Antibody Fv variants against a Tsukamurella YbaB/EbfC family protein

The target was a YbaB/EbfC DNA-binding family protein from Tsukamurella, or possibly one domain of it. The site lay mainly on its N-terminal strands and loops.

Target sequence: MSIATSTNGGLRVRANDQGTPLQITIEPGELRREPQELANAIVRLCAEAATSAGLARRAELERAGVAEPVLRALRLPEPPPRTPSAVVDEGIDSWLRRG

Starting Fv: VH: QVQLVQSGAEVKKPGASVKVSCKASGYTFTSYVMHWVRQAPGQGLEWMGYIFAKNGGKKYNEKFKGKATMTSDTSASTAYMELSSLRSDDTAVYYCARESLSHDSVLDYWGQGTTVTVSS VL: DIVMTQSPSTLSASVGDRVTITCKASQSIGSSLAWYQQKPGKAPKLLISDASTLESGVPSRFSGSGSGTEFTLTISSLQPDDFATYFCQQTFQIPATFGQGTKLEIK

Computed backbone of the complex, before any changes:
């Protein structure tokens, strides 16, 4: 199971371990959006939940001792290389410019 | 072995602020929504809001907008709640609680609670 | 806000008794209801989600039922460890409101 939410918390998607969306939650205020814009936002959240589910499943199999060639054959996503976070300088804006 | 460990009890005067911490361990902090729930002495449970650490997405119970501010520090696996302009009726135990991955708002693990006492 | 009303507020019972606690919602919430147990000085513990799904590690003497606006928590044979306060919570929409609680006391 995995979850993805919009940054304002108005949209949520829950997916199973295979990345299939099981639940979509729409706060009533989101229904004021242009319908195609809302639909596209939901599709993006579904994709995010599916990626998170695949990453979680990969991590679980690695802990169980499953070898890398098997993980590759299952086509599970690899975590991105850790990119160092922008150093907090004087404010959030300088973080974003470095990002 | 999921564990939520909250900061210690606080005694504050009216008008002050307090920041309660909730350190998570035993799971991937950014994969779960964290809720805050309060319990006034001898009273029931009151839902305050939630934060999703992965993107900072959050929702507040309207009653606590302007009173409570939720933040998180993903590098420390820690959620925070700050309460401002404290009044005596803010005296309560404040809990952090992790949302289940199976259902919205279902709270499967709870911190031990942080008692905040506001007295003159 | 969805108002959750529990009954009874206090229940006295003996070890071995079958007890039932009721929770009513002010509007239909489908099966989006959770039950929690809280002992004095402790955090709540999740017992049941989605009206009837027993949480892992919770004894099978606990069960939940209901849908729509009326829900029950049943303990089939009370044990000493079960004397506590029980809360329902609707998980249908924000704010995720709780019932006022039912205190289960030893008779």
């Amino acid at each position: 199971m995995s979850i993805a939410t919009s940054t304002n918390g108005g949209l949520r998607v829950r997916a199973n371990d295979q990345g299939t969306p099981l639940q979509i939650t729409i706060e009533p205020g989101e229904l004021r959006r242009e319908p195609q814009e809302l639909a596209n936002a939901i599709v993006r959240l579904c994709a995010e939940a599916a990626t998170s589910a695949g990453l979680a499943r990969r991590a679980e199999l690695e802990r169980a001792g499953v070898a890398e060639p098997v993980l590759r054959a299952l086509r599970l996503p690899e975590p991105p290389p850790r990119t160092p976070s922008a150093v907090v300088d004087e404010g959030i804006d300088s973080w974003l410019r470095r990002g | 072995q999921v564990q939520l460990v909250q900061s210690g009890a606080e005694v504050k005067k009216p008008g002050a602020s307090v920041k309660v911490s909730c350190k998570a361990s035993g799971y991937t902090f950014t994969s779960y929504v964290m809720h805050w729930v309060r319990q006034a002495p001898g009273q029931g449970l009151e839902w305050m809001g939630y934060i999703f650490a992965k993107n900072g997405g959050k929702k507040y119970n309207e009653k606590f907008k302007g009173k409570a501010t939720m933040t998180s520090d993903t590098s420390a696996s820690t959620a925070y709640m700050e309460l401002s302009s404290l009044r005596s009726d803010d005296t309560a135990v404040y809990y952090c609680a992790r949302e289940s991955l199976s259902h919205d708002s279902v709270l499967d693990y709870w911190g031990q609670g942080t008692t905040v006492t506001v007295s003159s | 806000d969805i108002v959750m009303t529990q009954s009874p507020s206090t229940l006295s019972a003996s070890v071995g008794d079958r007890v039932t606690i009721t929770c009513k919602a002010s509007q239909s919430i489908g099966s989006s209801l959770a039950w929690y147990q809280q002992k004095p000085g402790k955090a709540p513990k999740l017992l049941i989600s989605d009206a009837s799904t027993l949480e892992s590690g919770v004894p099978s003497r606990f069960s939940g039922s209901g849908s729509g606006t009326e829900f029950t928590l049943t303990i089939s044979s009370l044990q000493p460890d079960d004397f506590a306060t029980y809360f329902c919570q609707q998980t249908f929409q924000i704010p995720a409101t709780f019932g006022q609680g039912t205190k289960l006391e030893i008779k």

All structures and binding effects were computed rather than measured. Numbering is sequential along each chain.

Initially, heavy-chain CDR-H2 lay along the target from Ile3 to Gly9, while Glu99 and Asp104 of CDR-H3 formed salt bridges with target Arg12 and Arg14. Each mutant was built on and compared with the best design so far, the incumbent.

1. The modelled interface for heavy-chain Gly57Ser with Glu99Tyr was worse than that of the starting design, which was retained. Gly57 had grazed target Ser6 and Thr7, and Glu99 had paired with both arginines. The mutant could not be placed reliably. Loss of the negative charge was a plausible cause, but neither mutation was tested alone.

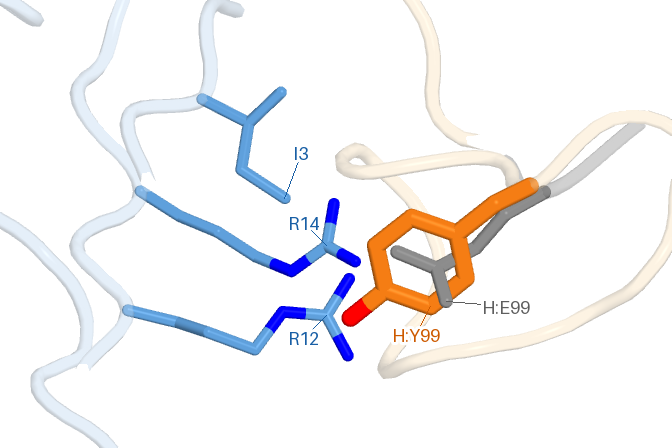
Heavy-chain Glu99Tyr is overlaid on the earlier pose near target Ile3, Arg12 and Arg14, with the old side chain gray, the new one orange and target residues blue. Dashes in these pictures mark polar contacts in a single prediction; the text goes by what most predictions agree on, which may be fewer bonds.

2. Heavy-chain Phe52Ser with Asn55Phe was predicted to make the Fv stick less tightly, and was dropped. Phe52 had rested against target Ile3, Ala4 and Thr5, while Asn55 had hydrogen-bonded to the Thr5 backbone and touched Thr7. No dependable binding geometry emerged, and either lost packing or the lost amide could have been responsible.

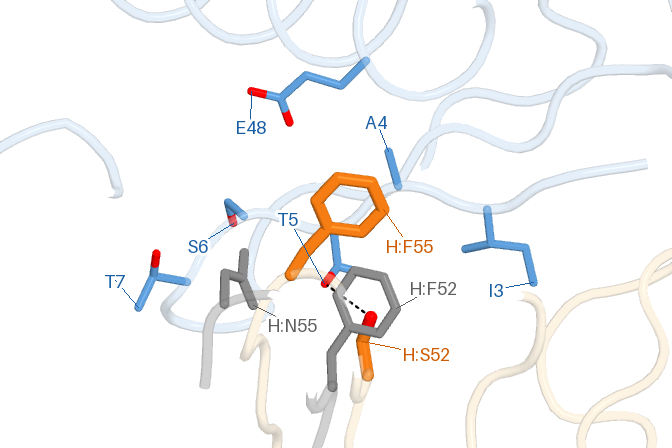
Heavy-chain Phe52Ser and Asn55Phe are shown with target Ile3 through Thr7.

3. Following heavy-chain Ser100Asn and Asp104Glu, the modelled complex was about equally stable, and the incumbent stayed. Glu104 kept the salt bridge to target Arg12 and the hydrogen bond to Thr25, and packed against both. Target Arg14 lost that position's salt bridge and its backbone hydrogen bonds from heavy-chain positions 100 and 103. The added packing may have offset these losses.

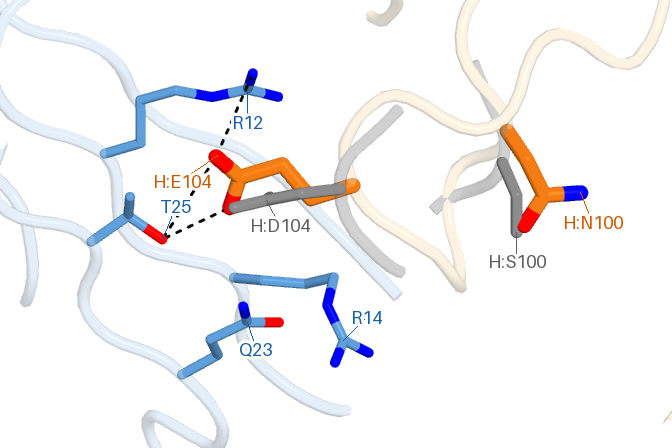
Heavy-chain Ser100Asn and Asp104Glu are shown with target Arg12, Arg14, Gln23 and Thr25.

4. With heavy-chain Val33Gln and light-chain Ile94Asn, predicted binding came out weaker, and neither was kept. Val33 had made marginal contact with target Ile3 and Arg12, and Ile94 with target Glu27. Both mutations replaced hydrophobic groups with amides, which are costlier to shield from water, but the mutant's uncertain placement left that explanation unconfirmed.

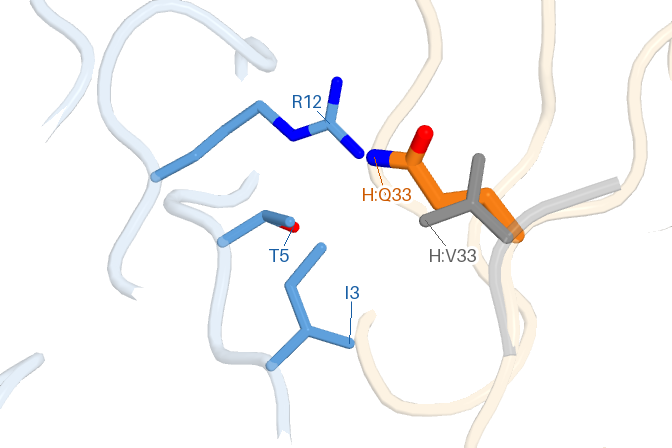
Heavy-chain Val33Gln is overlaid on the earlier pose near target Ile3, Thr5 and Arg12.

5. Heavy-chain Gly57Ala greatly stabilized the modelled complex and gave a new incumbent. Where glycine had only brushed the target loop at Ser6 and Thr7, alanine packed against Thr7. Its methyl group may have filled a small gap or stiffened CDR-H2. Elsewhere in the heavy chain, Asp104 replaced Tyr50 in packing against target Arg12, and Phe52 lost contact with target Ile3.

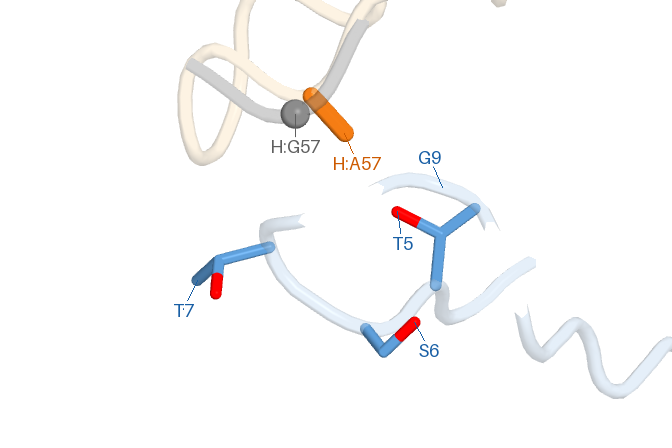
Heavy-chain Gly57Ala is shown with target Thr5, Ser6, Thr7 and Gly9.

6. The computed interface for heavy-chain Glu99Arg was far worse than the incumbent's, so glutamate stayed. It had formed salt bridges with target Arg12 and Arg14, whereas the mutant had no well-defined bound position. Charge reversal probably turned attraction to these arginines into repulsion.

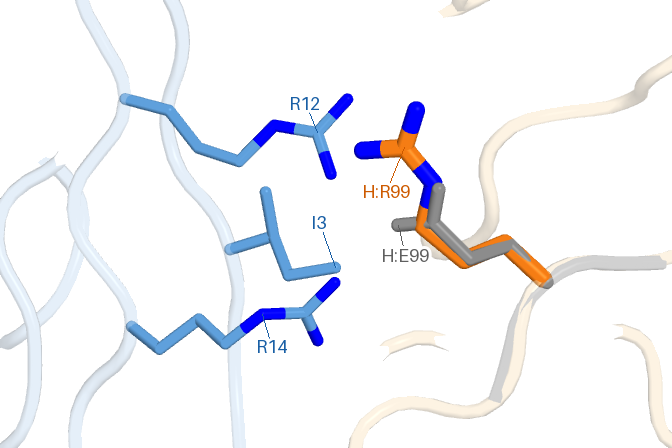
Heavy-chain Glu99Arg is overlaid on the earlier pose near target Ile3, Arg12 and Arg14.

7. Heavy-chain Phe52Trp with His103Ile was predicted to loosen binding greatly, and was discarded. Phe52 had lain against target Thr5, and the His103 backbone had hydrogen-bonded to target Arg14. The larger indole may have crowded the strand, but the new contacts were too uncertain to implicate either mutation.

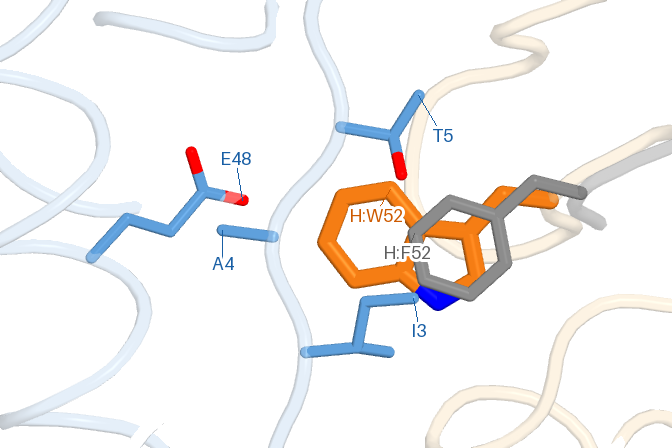
Heavy-chain Phe52Trp is shown with target Ile3, Ala4, Thr5 and Glu48.

8. After heavy-chain Phe52His and Asn55Leu, the modelled complex was far less stable, and the incumbent stood. Both original residues had engaged target Thr5, Phe52 by packing and Asn55 through hydrogen bonds to its backbone and side chain. The mutant found no reliable placement. Leucine's side chain cannot form those bonds, which may have contributed.

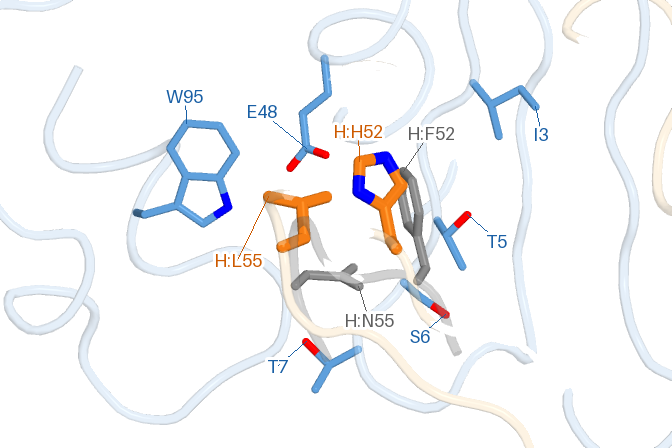
Heavy-chain Phe52His and Asn55Leu are shown with target residues including Ile3, Thr5, Ser6 and Thr7.

9. With heavy-chain Tyr50Ser and Asn55Thr, computed binding came out far weaker, and the pair was rejected. Tyr50 had hydrogen-bonded to the backbone of target Gly9, and Asn55 to target Thr5. The shorter replacements may have fallen out of reach, although their contacts could not be established. All three mutants lacking Asn55 fared poorly, but each carried a second mutation.

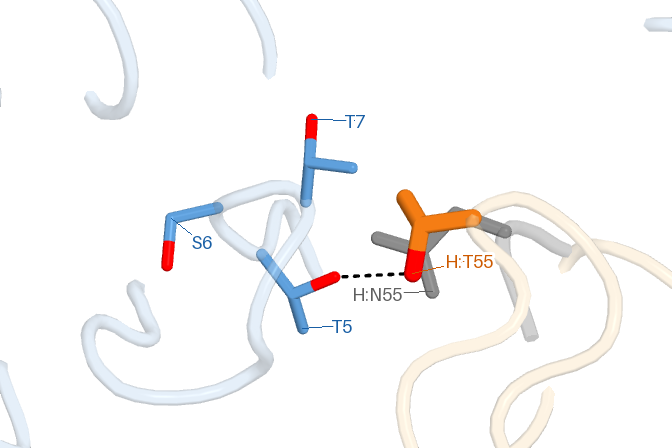
Heavy-chain Asn55Thr is shown with target Thr5, Ser6 and Thr7.

10. Heavy-chain Tyr50Phe with light-chain Ile94Leu stabilized the predicted complex, and both were carried forward. Lacking the hydroxyl, Phe50 exchanged the hydrogen bond to target Gly9 for packing against Thr5, Gly9 and Arg12. Leu94, in CDR-L3, kept the packing against target Glu27 and added a backbone hydrogen bond to it. The Fv also shifted: heavy-chain Lys58 bonded backbone to backbone with target Thr7, and heavy-chain Lys59 lost a salt bridge to Glu27. The gain could not be assigned to either mutation alone.

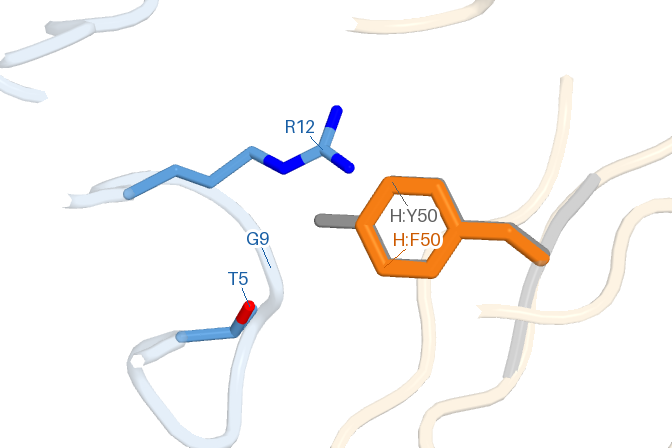
Heavy-chain Tyr50Phe is shown near target Thr5, Gly9 and Arg12, with the old binder overlaid on the new pose.

11. The predicted interface for heavy-chain Ala53Leu with His103Asp was far worse than that of the incumbent, which remained. Position 53 made no persistent target contact before or after, and position 103 kept its backbone hydrogen bond to target Arg14. Heavy-chain Lys58 lost its bond to target Thr7, while heavy-chain Phe52 gained packing against target Ile3 and Ala4. These changes did not readily explain so large a decline.

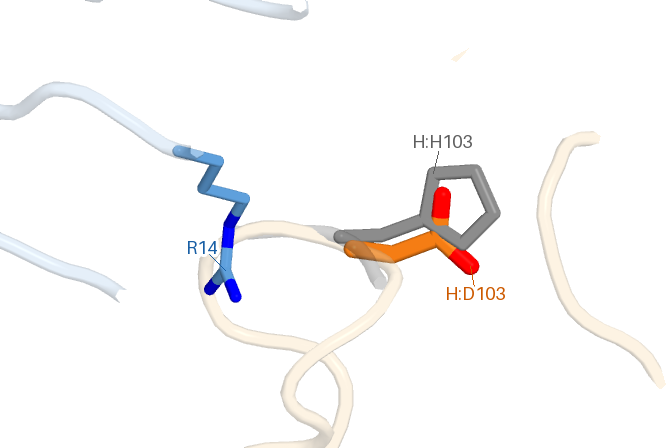
Heavy-chain His103Asp is shown with target Arg14.

12. Heavy-chain Gly56Ala with Asp104Asn was predicted to leave the Fv sticking about as tightly as before, and was not adopted. Neither residue at position 56 steadily contacted the target. Asn104 gave up both salt bridges but packed against target Arg12 and hydrogen-bonded to Arg14 and Thr25, suggesting that charge was dispensable here. Heavy-chain Phe52 moved its contact from target Thr5 to Ile3.

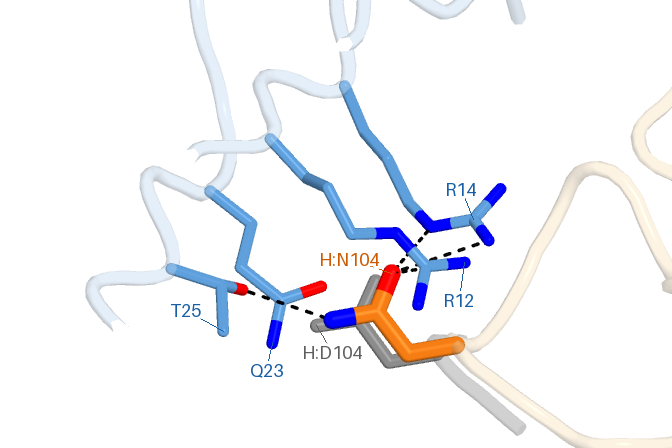
Heavy-chain Asp104Asn is shown with target Arg12, Arg14, Gln23 and Thr25.

13. Following heavy-chain Val33Ile and Ser100Thr, the modelled complex was more stable, and this mutant became the incumbent. Val33, in CDR-H1, had only skimmed target Arg12, whereas the longer Ile33 packed against target Ile3, as heavy-chain Phe52 now did. Thr100 preserved the backbone hydrogen bond to target Arg14. Better burial of Ile3 may have outweighed the heavy-chain losses: the Glu99 salt bridge and Asp104 packing at Arg12, and the His103 backbone bond to Arg14. The two mutations were not separated.

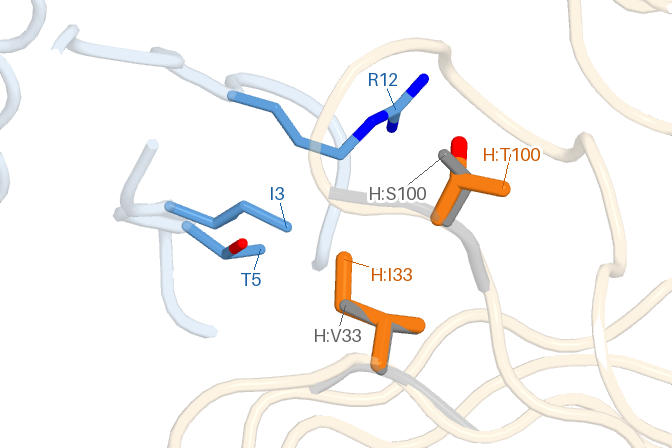
Heavy-chain Val33Ile and Ser100Thr are shown with target Ile3, Thr5 and Arg12.

14. With heavy-chain Phe50Tyr and His103Gly, predicted binding came out weaker, and both were set aside. Tyr50 retained packing against target Gly9 and Arg12 and added hydrogen bonds to both. Gly103 made a backbone hydrogen bond to target Arg14, which histidine had only grazed. However, the Fv shifted and heavy-chain Ala57 lost packing against target Thr5. Together with mutant 10, this suggested a preference for Phe50, though neither comparison isolated it.

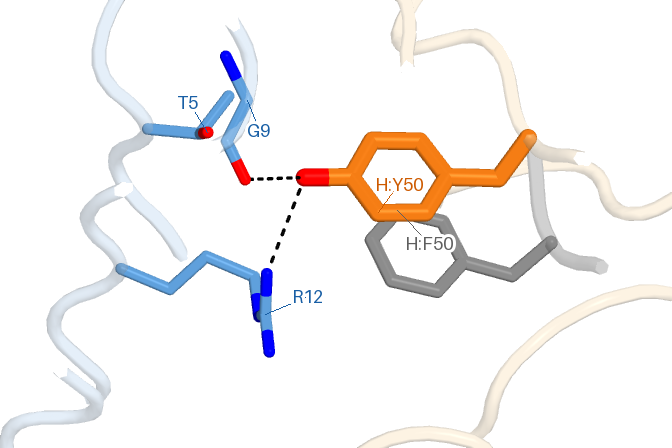
Heavy-chain Phe50Tyr is shown with target Thr5, Gly9 and Arg12.

15. Heavy-chain Phe52Asp with Asp104Pro left the computed stability essentially unchanged, and the incumbent was kept. Asp52 lost contact with target Ile3 but stayed against Thr5 and hydrogen-bonded to it. Pro104 traded the salt bridges and the contacts with target Thr25 for packing against Arg14 and Gln23. New heavy-chain contacts may have compensated: Ile33 touched target Arg12, Phe50 reached target Thr5, and Glu99 regained its Arg12 salt bridge.

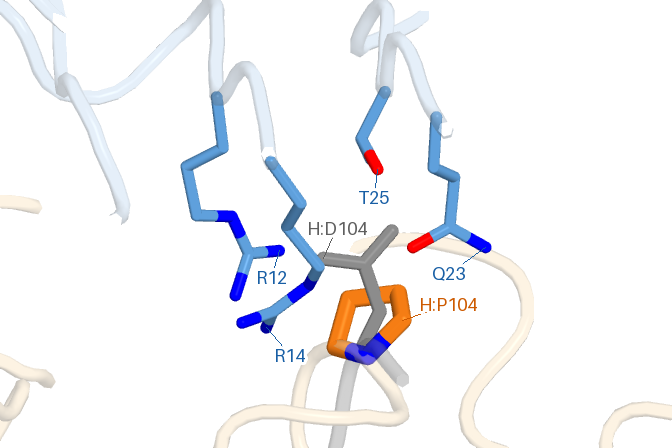
Heavy-chain Asp104Pro is shown with target Arg12, Arg14, Gln23 and Thr25.

Mutant 13 was the best design overall, with a confidently modelled interface and far better predicted binding than the start. It carried heavy-chain Val33Ile, Tyr50Phe, Gly57Ala and Ser100Thr, and light-chain Ile94Leu.

Final Fv: VH: QVQLVQSGAEVKKPGASVKVSCKASGYTFTSYIMHWVRQAPGQGLEWMGFIFAKNGAKKYNEKFKGKATMTSDTSASTAYMELSSLRSDDTAVYYCARETLSHDSVLDYWGQGTTVTVSS VL: DIVMTQSPSTLSASVGDRVTITCKASQSIGSSLAWYQQKPGKAPKLLISDASTLESGVPSRFSGSGSGTEFTLTISSLQPDDFATYFCQQTFQLPATFGQGTKLEIK

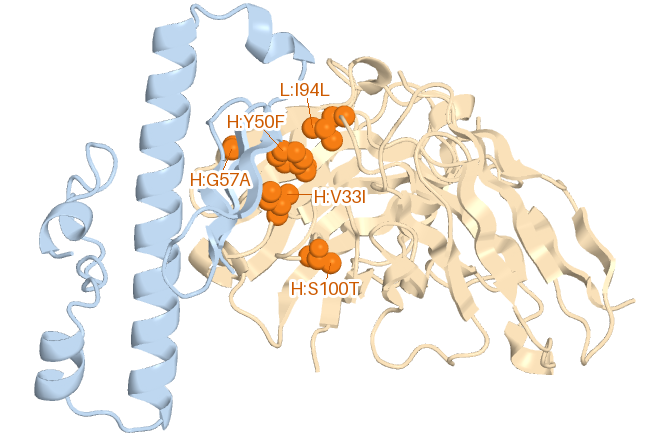
The final complex is shown with the target pale blue, the binder pale orange and side chains that differ from the start as orange spheres.

The predictions favored close nonpolar packing along the target from Ile3 to Gly9. The clearest case was heavy-chain Ala57 against target Thr7. Paired mutations also supported heavy-chain Ile33 against target Ile3, heavy-chain Phe50 against target Gly9 and Arg12, and light-chain Leu94 beside target Glu27. The favored polar contacts came from the heavy chain: an acid at position 99 and the backbones of Thr100 and Leu101 facing target Arg14, and probably the Asn55 amide facing target Thr5.

Heavy-chain positions 52 and 104 appeared more adaptable, since neither the ring nor the charge was always required. The predictions argued most directly against a positive charge at heavy-chain position 99, and more tentatively against replacing heavy-chain Asn55 or placing amides at heavy-chain 33 and light-chain 94. Extra hydrogen bonds alone did not ensure better predicted binding.